Antibody variants against ribosomal protein uL29

The target was bacterial large ribosomal subunit protein uL29: MAFTKKVKQVYQNMTIEELKKELDKLTKEYISMNIQKSVKAPDNPMKIRNTRRLIALIKTLIREKELGIRK

The starting antibody Fv, numbered sequentially along each chain, was: VH: EVQLQQSGAELVKPGASVKLSCKASGYDITSYEMHWVKQRPGRGLEWIGRIIPLIDLDKYNEKFKSKATLTVDKPSSTAYMQLSSLTSEDSAVYYCARQRHSGGGALDYWGQGTTLTVSS VL: QAVVTQESALTTSPGETVTLTCRSSTGAITTDYNVNWVQEKPDHLFTGLIGGTSKRVPGVPARFSGSLIGNKAALTITGAQTEDEAIYFCALGKDGNWVFGGGTKLTVL

In silico complex, binder last:
């Protein structure tokens, strides 16, 4: 999944509960990809980077919504 | 031209499962959400849930969490709804409807509906 | 758990202005809601008219307008036409959840 403006907008419109569910899912995928990388070179190294960036975005969005800075 | 083409009528037995389809054409499905809605005679409309094809994210009405599973196949532009453990209460017409996921959008285009009959 | 209530039926005449309303059991319908209006014509033909409370779907005639009036959402048809005879549903979206009203049967005589 590419890290695009369209993707960011979708996550920005999520509730805190939806964001937490997605964070858990992406974190598990990220760990799995890193385990596979230690065994063989990844088919798509940009996917690992994009997943990391999505995790960071989602953590930021959750923090902002919990603090009341973002609707 | 935007079209949502749903699969044909289904006649199934109680306890079975069914998978209904909604094929989208004329637009980029990754720019929209796909919603599923149930209609029974005299009972109006019930929202079942929606899927966001761009990120493969589903959400359900609590009433339907144990009943419905929403998926999408992006290459074929086809959304699916699987209904499990069918009972007579599941006999209805089911619709797919799209909505722009940029917030504030309309449920602008609807499929023609799929009639599901659950009978013994 | 919200119940969304609409008039069961309304009758109007060609050229008249008619307003359909939509009320939530949980309180006033505010700008926090994405209010939709959807038209059902015979043989299960559904089309969206309004989203975001007041934004017409492209191609929908200008005689259809959406608004908030007091605690309710409203669909106003200014200069009703015979082809406007249909069932009209409001749908309230909030926090990613949707609740449909029971629908209003509009008769144009």
């Amino acid at each position: 999944m590419a890290f695009t403006k369209k993707v960011k907008q979708v996550y920005q419109n999520m509730t805190i509960e939806e964001l937490k569910k997605e964070l858990d899912k992406l974190t598990k995928e990220y760990i799995s990809m890193n385990i596979q990388k230690s065994v063989k070179a990844p088919d798509n190294p940009m996917k690992i980077r994009n997943t990391r960036r999505l995790i960071a975005l989602i953590k930021t969005l959750i923090r902002e919504k919990e603090l009341g800075i973002r609707k | 031209e935007v079209q949502l083409q749903q699969s044909g009528a289904e006649l199934v037995k109680p306890g079975a499962s069914v998978k209904l389809s909604c094929k989208a054409s004329g637009y980029d499905i990754t720019s929209y959400e796909m919603h599923w809605v149930k209609q029974r005679p005299g009972r109006g409309l019930e929202w079942i849930g929606r899927i966001i094809p761009l990120i493969d994210l589903d959400k359900y009405n609590e009433k339907f969490k144990s009943k419905a599973t929403l998926t999408v196949d992006k290459p074929s532009s086809t959304a699916y709804m699987q209904l499990s453990s069918l009972t007579s209460e599941d006999s209805a017409v089911y619709y797919c409807a799209r909505q722009r996921h940029s917030g504030g959008g309309a449920l602008d285009y609807w499929g023609q509906g799929t009639t599901l009959t659950v009978s013994s | 758990q919200a119940v969304v209530t609409q008039e069961s039926a309304l009758t109007t005449s060609p050229g008249e202005t008619v307003t359909l309303t939509c009320r939530s059991s949980t309180g006033a319908i505010t700008t926090d809601y994405n209010v939709n209006w959807v038209q059902e014509k015979p043989d299960h033909l559904f089309t969206g008219l309004i989203g975001g409370t007041s934004k017409r779907v492209p191609g929908v005639p200008a005689r259809f307008s959406g608004s908030l009036i007091g605690n309710k959402a409203a669909l106003t048809i200014t200069g009703a036409q015979t082809e406007d005879e249909a069932i009209y549903f409001c749908a309230l979206g909030k926090d990613g959840n949707w609740v449909f009203g029971g629908g209003t049967k509009l008769t144009v005589l």

All structures and binding outcomes here were predicted by computation, not measured.

1. Heavy-chain L54F and I55Y, made together in CDR-H2, were predicted to be damaging relative to the starting design, which remained the baseline. L54 had rested against target K6 and V7, and I55 against target M1, V7, V10 and Y11. With both rings present, the model could not place the antibody reliably. The largely hydrophobic patch may have suited compact aliphatic side chains better, though either replacement could have been responsible.

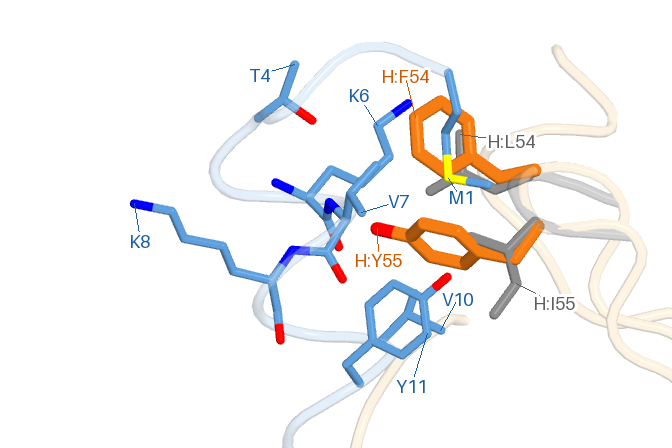
Heavy-chain L54F and I55Y are overlaid on the earlier pose near target K6, V7, V10 and Y11, with old side chains gray, new ones orange and target residues blue. Throughout, dashed lines are the polar contacts of just the one model drawn; some don't hold up in repeat predictions, and the text doesn't count them.

2. The variant with heavy-chain L54Y and L57Y was less likely to bind, by the model. L57, also in CDR-H2, had only grazed target M14 and E22, whereas L54 had lain against target K6 and V7. No dependable arrangement emerged for the two tyrosines. An aromatic at 54 was the feature shared with variant 1, making it a suspect, but the effect of Y57 could not be separated out.

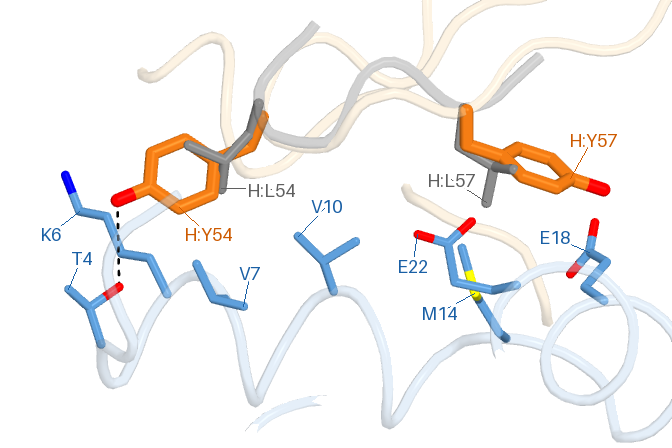
Heavy-chain L54Y and L57Y are shown with target K6, V7, M14 and E22.

3. In CDR-H3, heavy-chain H101F with G103D gave a variant predicted to bind worse. H101 had leaned on target V10 and made a backbone hydrogen bond to target N13, which G103 brushed. The new complex was too uncertain to interpret. Phenylalanine removed the polar atoms of the histidine ring, while aspartate added charge and restricted a flexible backbone, and either might have unsettled the loop.

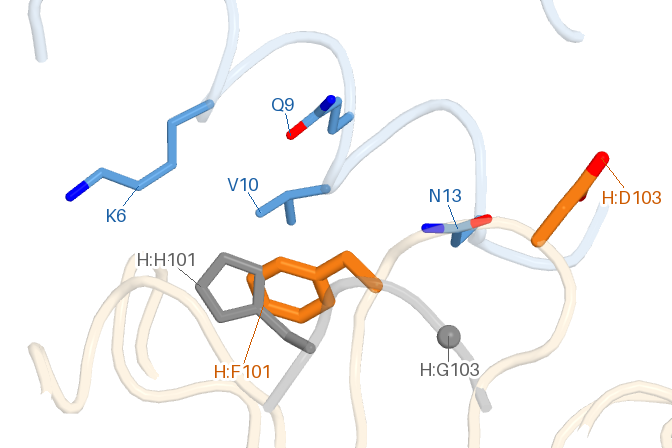
Heavy-chain H101F and G103D are shown with target K6, Q9, V10 and N13.

4. Heavy-chain D56R was predicted to be tolerated, with no gain to carry forward. Neither aspartate nor arginine at this CDR-H2 position kept a consistent contact with the target, which probably explained why reversing the charge mattered so little.

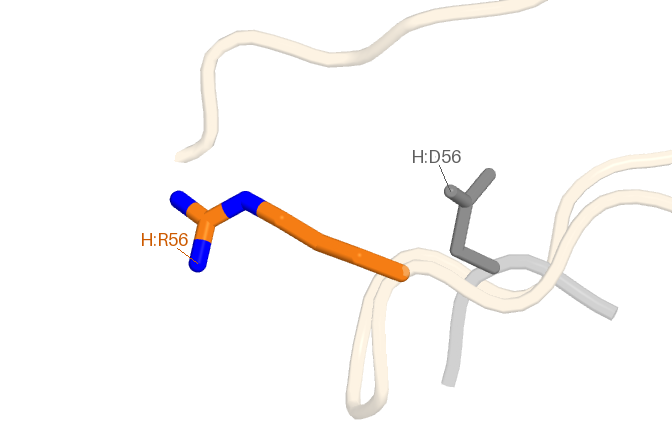
Heavy-chain D56R is shown with no target residue close enough to draw.

5. Heavy-chain L54Q alone left the antibody less likely to bind, by the model. The leucine had covered target K6 and V7, and with glutamine there was no well-defined binding mode. Because this was a single replacement, the loss belonged to position 54. A polar amide was presumably a poor partner for the valine and the aliphatic stem of the lysine.

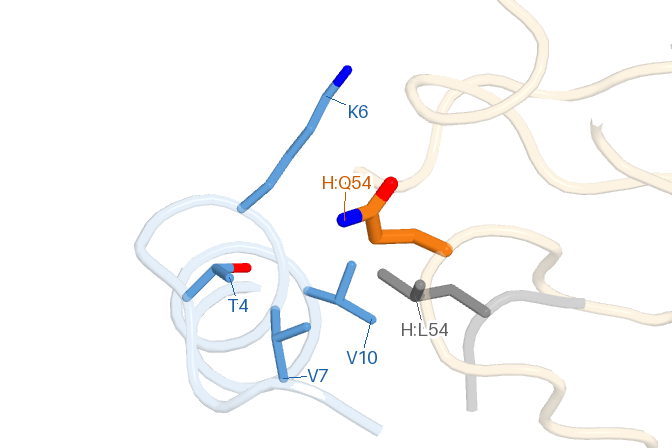
Heavy-chain L54Q is shown with target T4, K6, V7 and V10.

6. With light-chain D95Q in CDR-L3, predicted binding was essentially unchanged. The aspartate had just reached target T15, and the longer, neutral glutamine settled against it more fully. The closer contact brought no evident benefit, and the baseline kept D95.

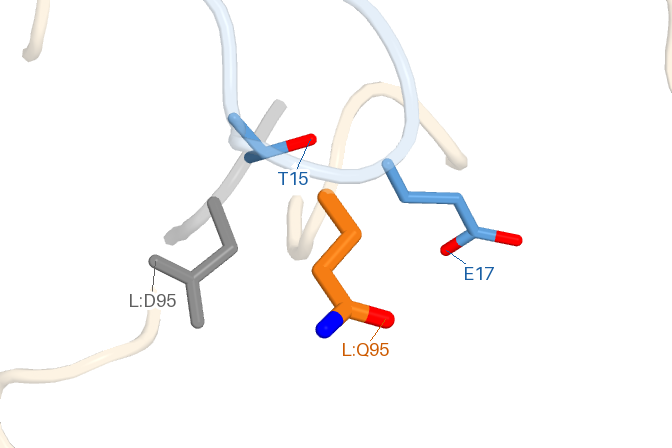
Light-chain D95Q is shown with target T15 and E17.

7. The heavy-chain L54G variant was about as likely to bind as the baseline, by the model, and was not kept. The leucine's contacts with target K6 and V7 shrank to a glancing touch on V7, and the antibody adopted a different pose. Leucine was therefore not indispensable. Removing the side chain may have allowed a rearrangement that glutamine did not, so this said little about glycine's fit in the original pose.

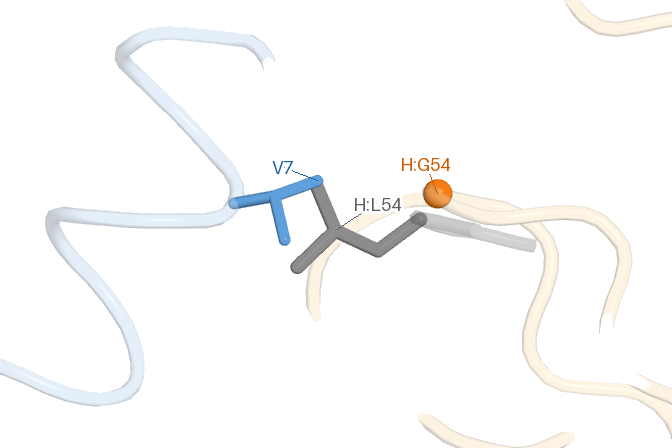
Heavy-chain L54G is shown near target V7, with the earlier antibody overlaid on the new pose.

8. Replacing heavy-chain R50 with isoleucine, R50I, was predicted to be damaging. This CDR-H2 arginine had made no persistent target contact, yet without it the model found no convincing placement. The contacts did not explain the loss. The arginine may have supported the neighboring loops or supplied useful positive charge near target E18.

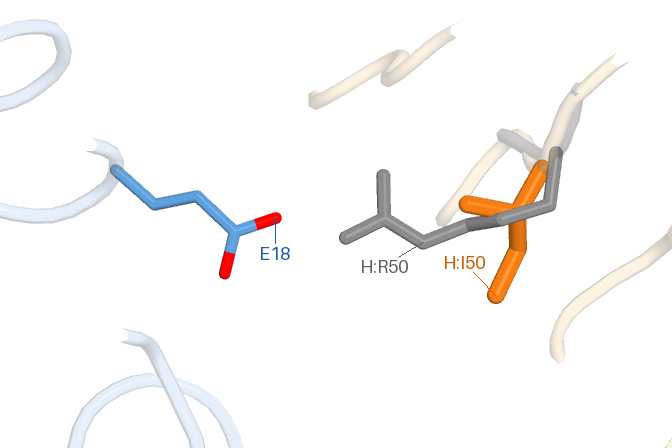
Heavy-chain R50I is overlaid on the earlier pose near target E18.

9. Heavy-chain L54M combined with K59L was predicted to be tolerated, and the baseline stood. L54 had contacted target K6 and V7, and K59, also in CDR-H2, had formed a salt bridge with target E18. Methionine preserved a flexible hydrophobic side chain, while leucine could not make that salt bridge. The variant's placement was uncertain, however, so it offered only weak evidence that the bridge was dispensable.

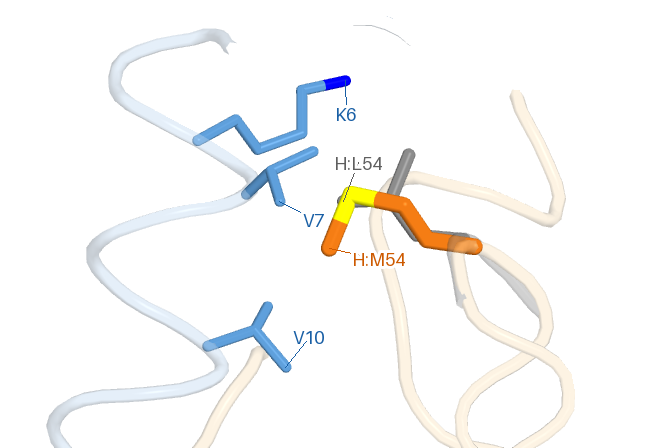
Heavy-chain L54M is overlaid on the earlier pose near target K6, V7 and V10.

10. Heavy-chain S102K in CDR-H3 made no appreciable difference to predicted binding and was set aside. Serine and lysine alike only skimmed target N13. The extra length and positive charge apparently found no useful partner.

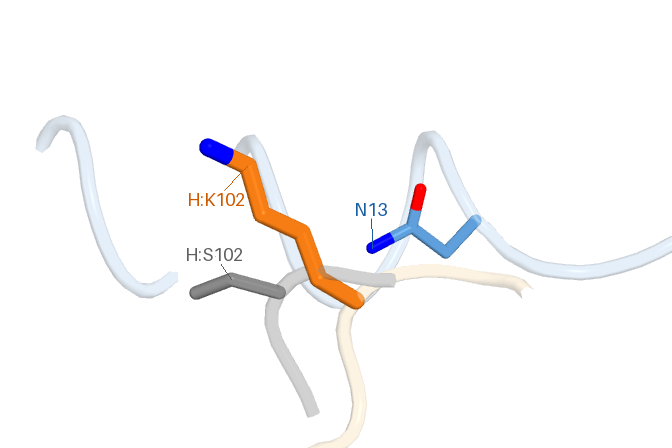
Heavy-chain S102K is shown with target N13.

11. The variant carrying heavy-chain L57F and G103L was predicted to bind far better and became the baseline. Where L57 had grazed target M14 and E22, F57 lay against M14, E18, K21 and E22. Its neighbors engaged too: heavy-chain I55 reached target M14, and heavy-chain D56 and D58 gained backbone hydrogen bonds to target K25 and K21, respectively. L103, like the glycine, scarcely met target N13. The broad ring plausibly covered the methionine and the aliphatic portions of the charged residues, seating CDR-H2 against the helix. That pointed toward F57, although a contribution from L103 could not be excluded.

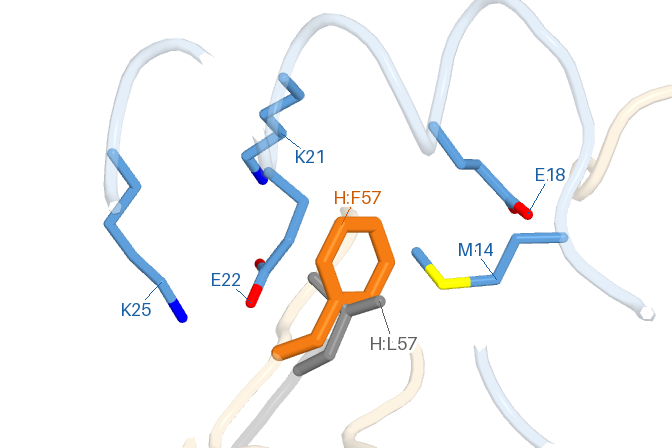
Heavy-chain L57F is shown with target M14, E18, K21, E22 and K25.

12. Heavy-chain S31N and light-chain G96R together were predicted to be tolerated, and neither was retained. In CDR-H1, asparagine kept the hydrogen bond that serine had made to target K6. In CDR-L3, glycine had lightly touched target T15 and E18, and arginine rested against E18 without forming a salt bridge. One neutral hydrogen-bonding group had been exchanged for another, and the added charge seemed to go unused.

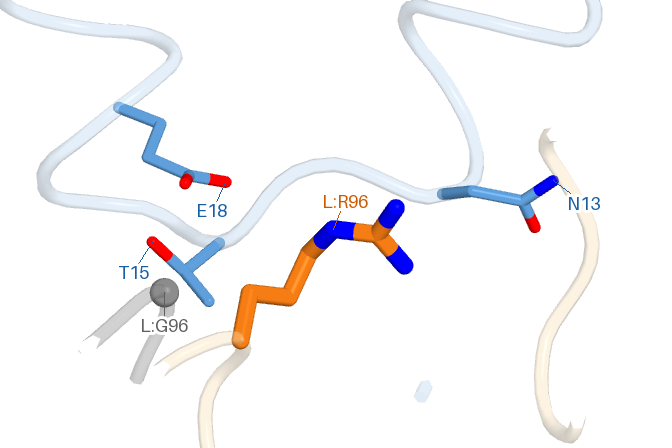
Light-chain G96R is shown with target N13, T15 and E18.

13. Heavy-chain F57L, a reversion, was paired with heavy-chain H101G, and the variant was predicted to bind worse than the baseline. The antibody shifted to another pose. Position 57 left target M14, E18, K21 and E22 for E29 and M33, while position 101 exchanged its contact with target V10 for a backbone hydrogen bond to target K25. The two rings had probably helped hold the antibody in register, but removing both obscured their separate roles.

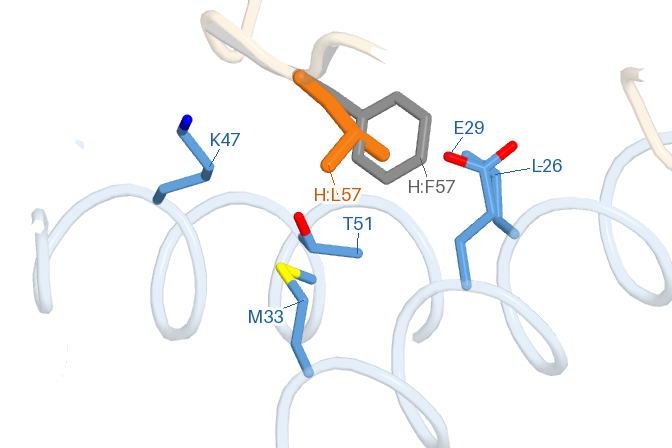
Heavy-chain F57L is shown with target L26, E29 and M33, with the earlier antibody overlaid on the new pose.

14. With heavy-chain L54D and L103D, the antibody was far less likely to bind, by the model. L54 had sat against target K6 and V7, and L103 at the edge of target N13. The variant could not be positioned with any certainty. Burying a carboxylate beside valine would be costly even with a lysine nearby, consistent with the glutamine result at 54. Aspartate at 103 had also appeared in variant 3, however, so both replacements were suspect.

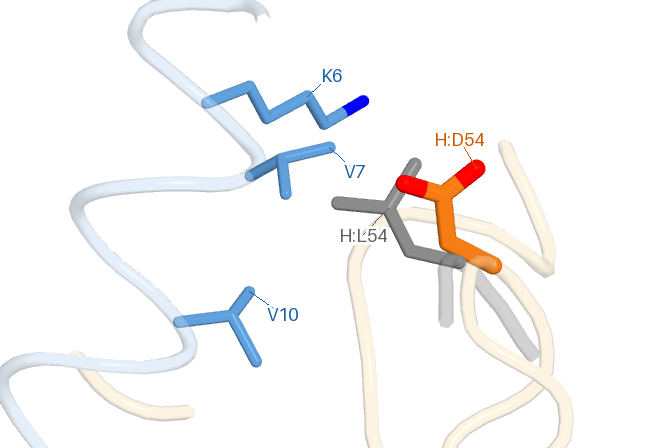
Heavy-chain L54D is overlaid on the earlier pose near target K6, V7 and V10.

15. The combination of heavy-chain T30A and light-chain G96D was predicted to be severely damaging. T30, in CDR-H1, had hydrogen-bonded to target K6, and G96 had lain just within reach of target T15 and E18. No reliable complex resulted. Alanine lacked the threonine hydroxyl, and aspartate would have brought negative charge close to E18. Either change, or both, could have caused the loss.

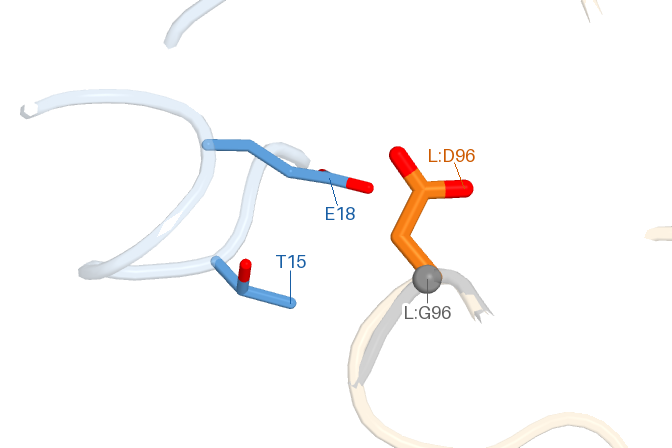
Light-chain G96D is overlaid on the earlier pose near target T15 and E18.

16. Heavy-chain S31D with light-chain G96S was predicted to be advantageous, and both joined the baseline. At 31, the hydrogen bond to target K6 became a salt bridge. At 96, the slight contacts with target T15 and E18 gave way to a hydrogen bond to E18, although heavy-chain K59 lost its salt bridge to that glutamate. Compared with variants 12 and 15, the chemistry looked complementary: a carboxylate for the lysine and a small neutral donor for the glutamate. Neither replacement was tested alone.

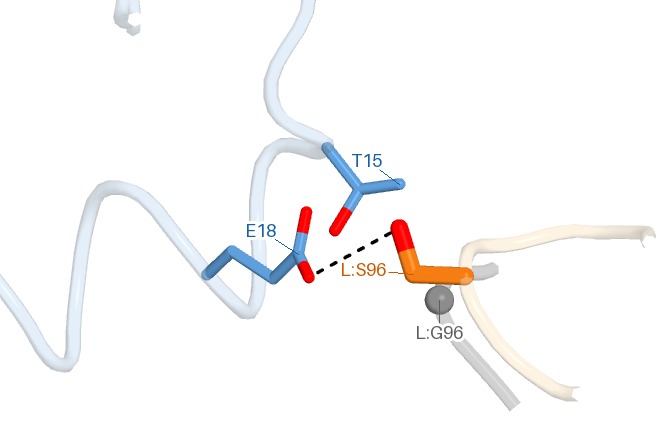
Light-chain G96S is shown with target T15 and E18.

17. Heavy-chain E33Y in CDR-H1 yielded a variant predicted to bind better, and it was carried forward. The glutamate had made no lasting target contact, and the tyrosine only brushed target N13. So slight a contact hardly explained the gain. The ring may have supported the surrounding loops, or removing a negative charge may have eased the approach to the acidic surface around target E18.

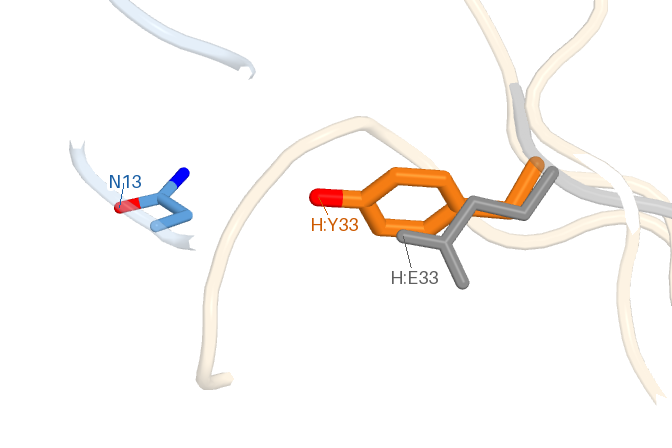
Heavy-chain E33Y is shown with target N13.

Variant 17 was the best design overall, with a confidently modelled interface, and was predicted to bind far better than the start. It carried heavy-chain S31D, E33Y, L57F and G103L, and light-chain G96S.

Its sequence was: VH: EVQLQQSGAELVKPGASVKLSCKASGYDITDYYMHWVKQRPGRGLEWIGRIIPLIDFDKYNEKFKSKATLTVDKPSSTAYMQLSSLTSEDSAVYYCARQRHSLGGALDYWGQGTTLTVSS VL: QAVVTQESALTTSPGETVTLTCRSSTGAITTDYNVNWVQEKPDHLFTGLIGGTSKRVPGVPARFSGSLIGNKAALTITGAQTEDEAIYFCALGKDSNWVFGGGTKLTVL

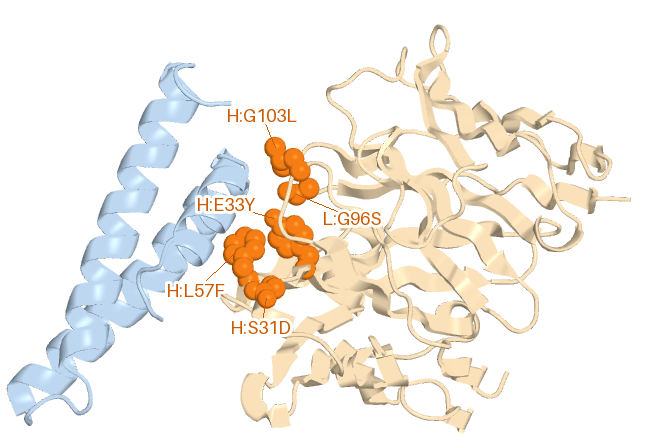
The final complex is shown with the target pale blue, the antibody pale orange and side chains that differ from the start as orange spheres.

The predictions favored a hydrophobic CDR-H2 spread across two helical stretches of the target. Heavy-chain I52, L54 and I55 supplied aliphatic cover for the patch around target V7, V10 and Y11, and heavy-chain F57 laid a ring over target M14, E18, K21 and E22. Backbone hydrogen bonds tied heavy-chain I55 and D56 to target K25, and heavy-chain D58 to target K21. Heavy-chain H101 and L103 rested against target V10 and N13, respectively, and tyrosine was preferred to glutamate at heavy-chain 33.

Around this core, the model favored matched polar partners. Target K6 took a hydrogen bond from heavy-chain T30 and a salt bridge from heavy-chain D31. Target E18 took a hydrogen bond from light-chain S96 and, in the final complex, a salt bridge from heavy-chain R50, with heavy-chain K59 alongside. The clearest replacements to avoid were heavy-chain L54Q and R50I. On the weaker evidence of paired replacements, the predictions also discouraged aromatics or aspartate at heavy-chain 54, tyrosine at heavy-chain 55, aspartate at heavy-chain 103 or light-chain 96, and loss of heavy-chain T30, F57 or H101.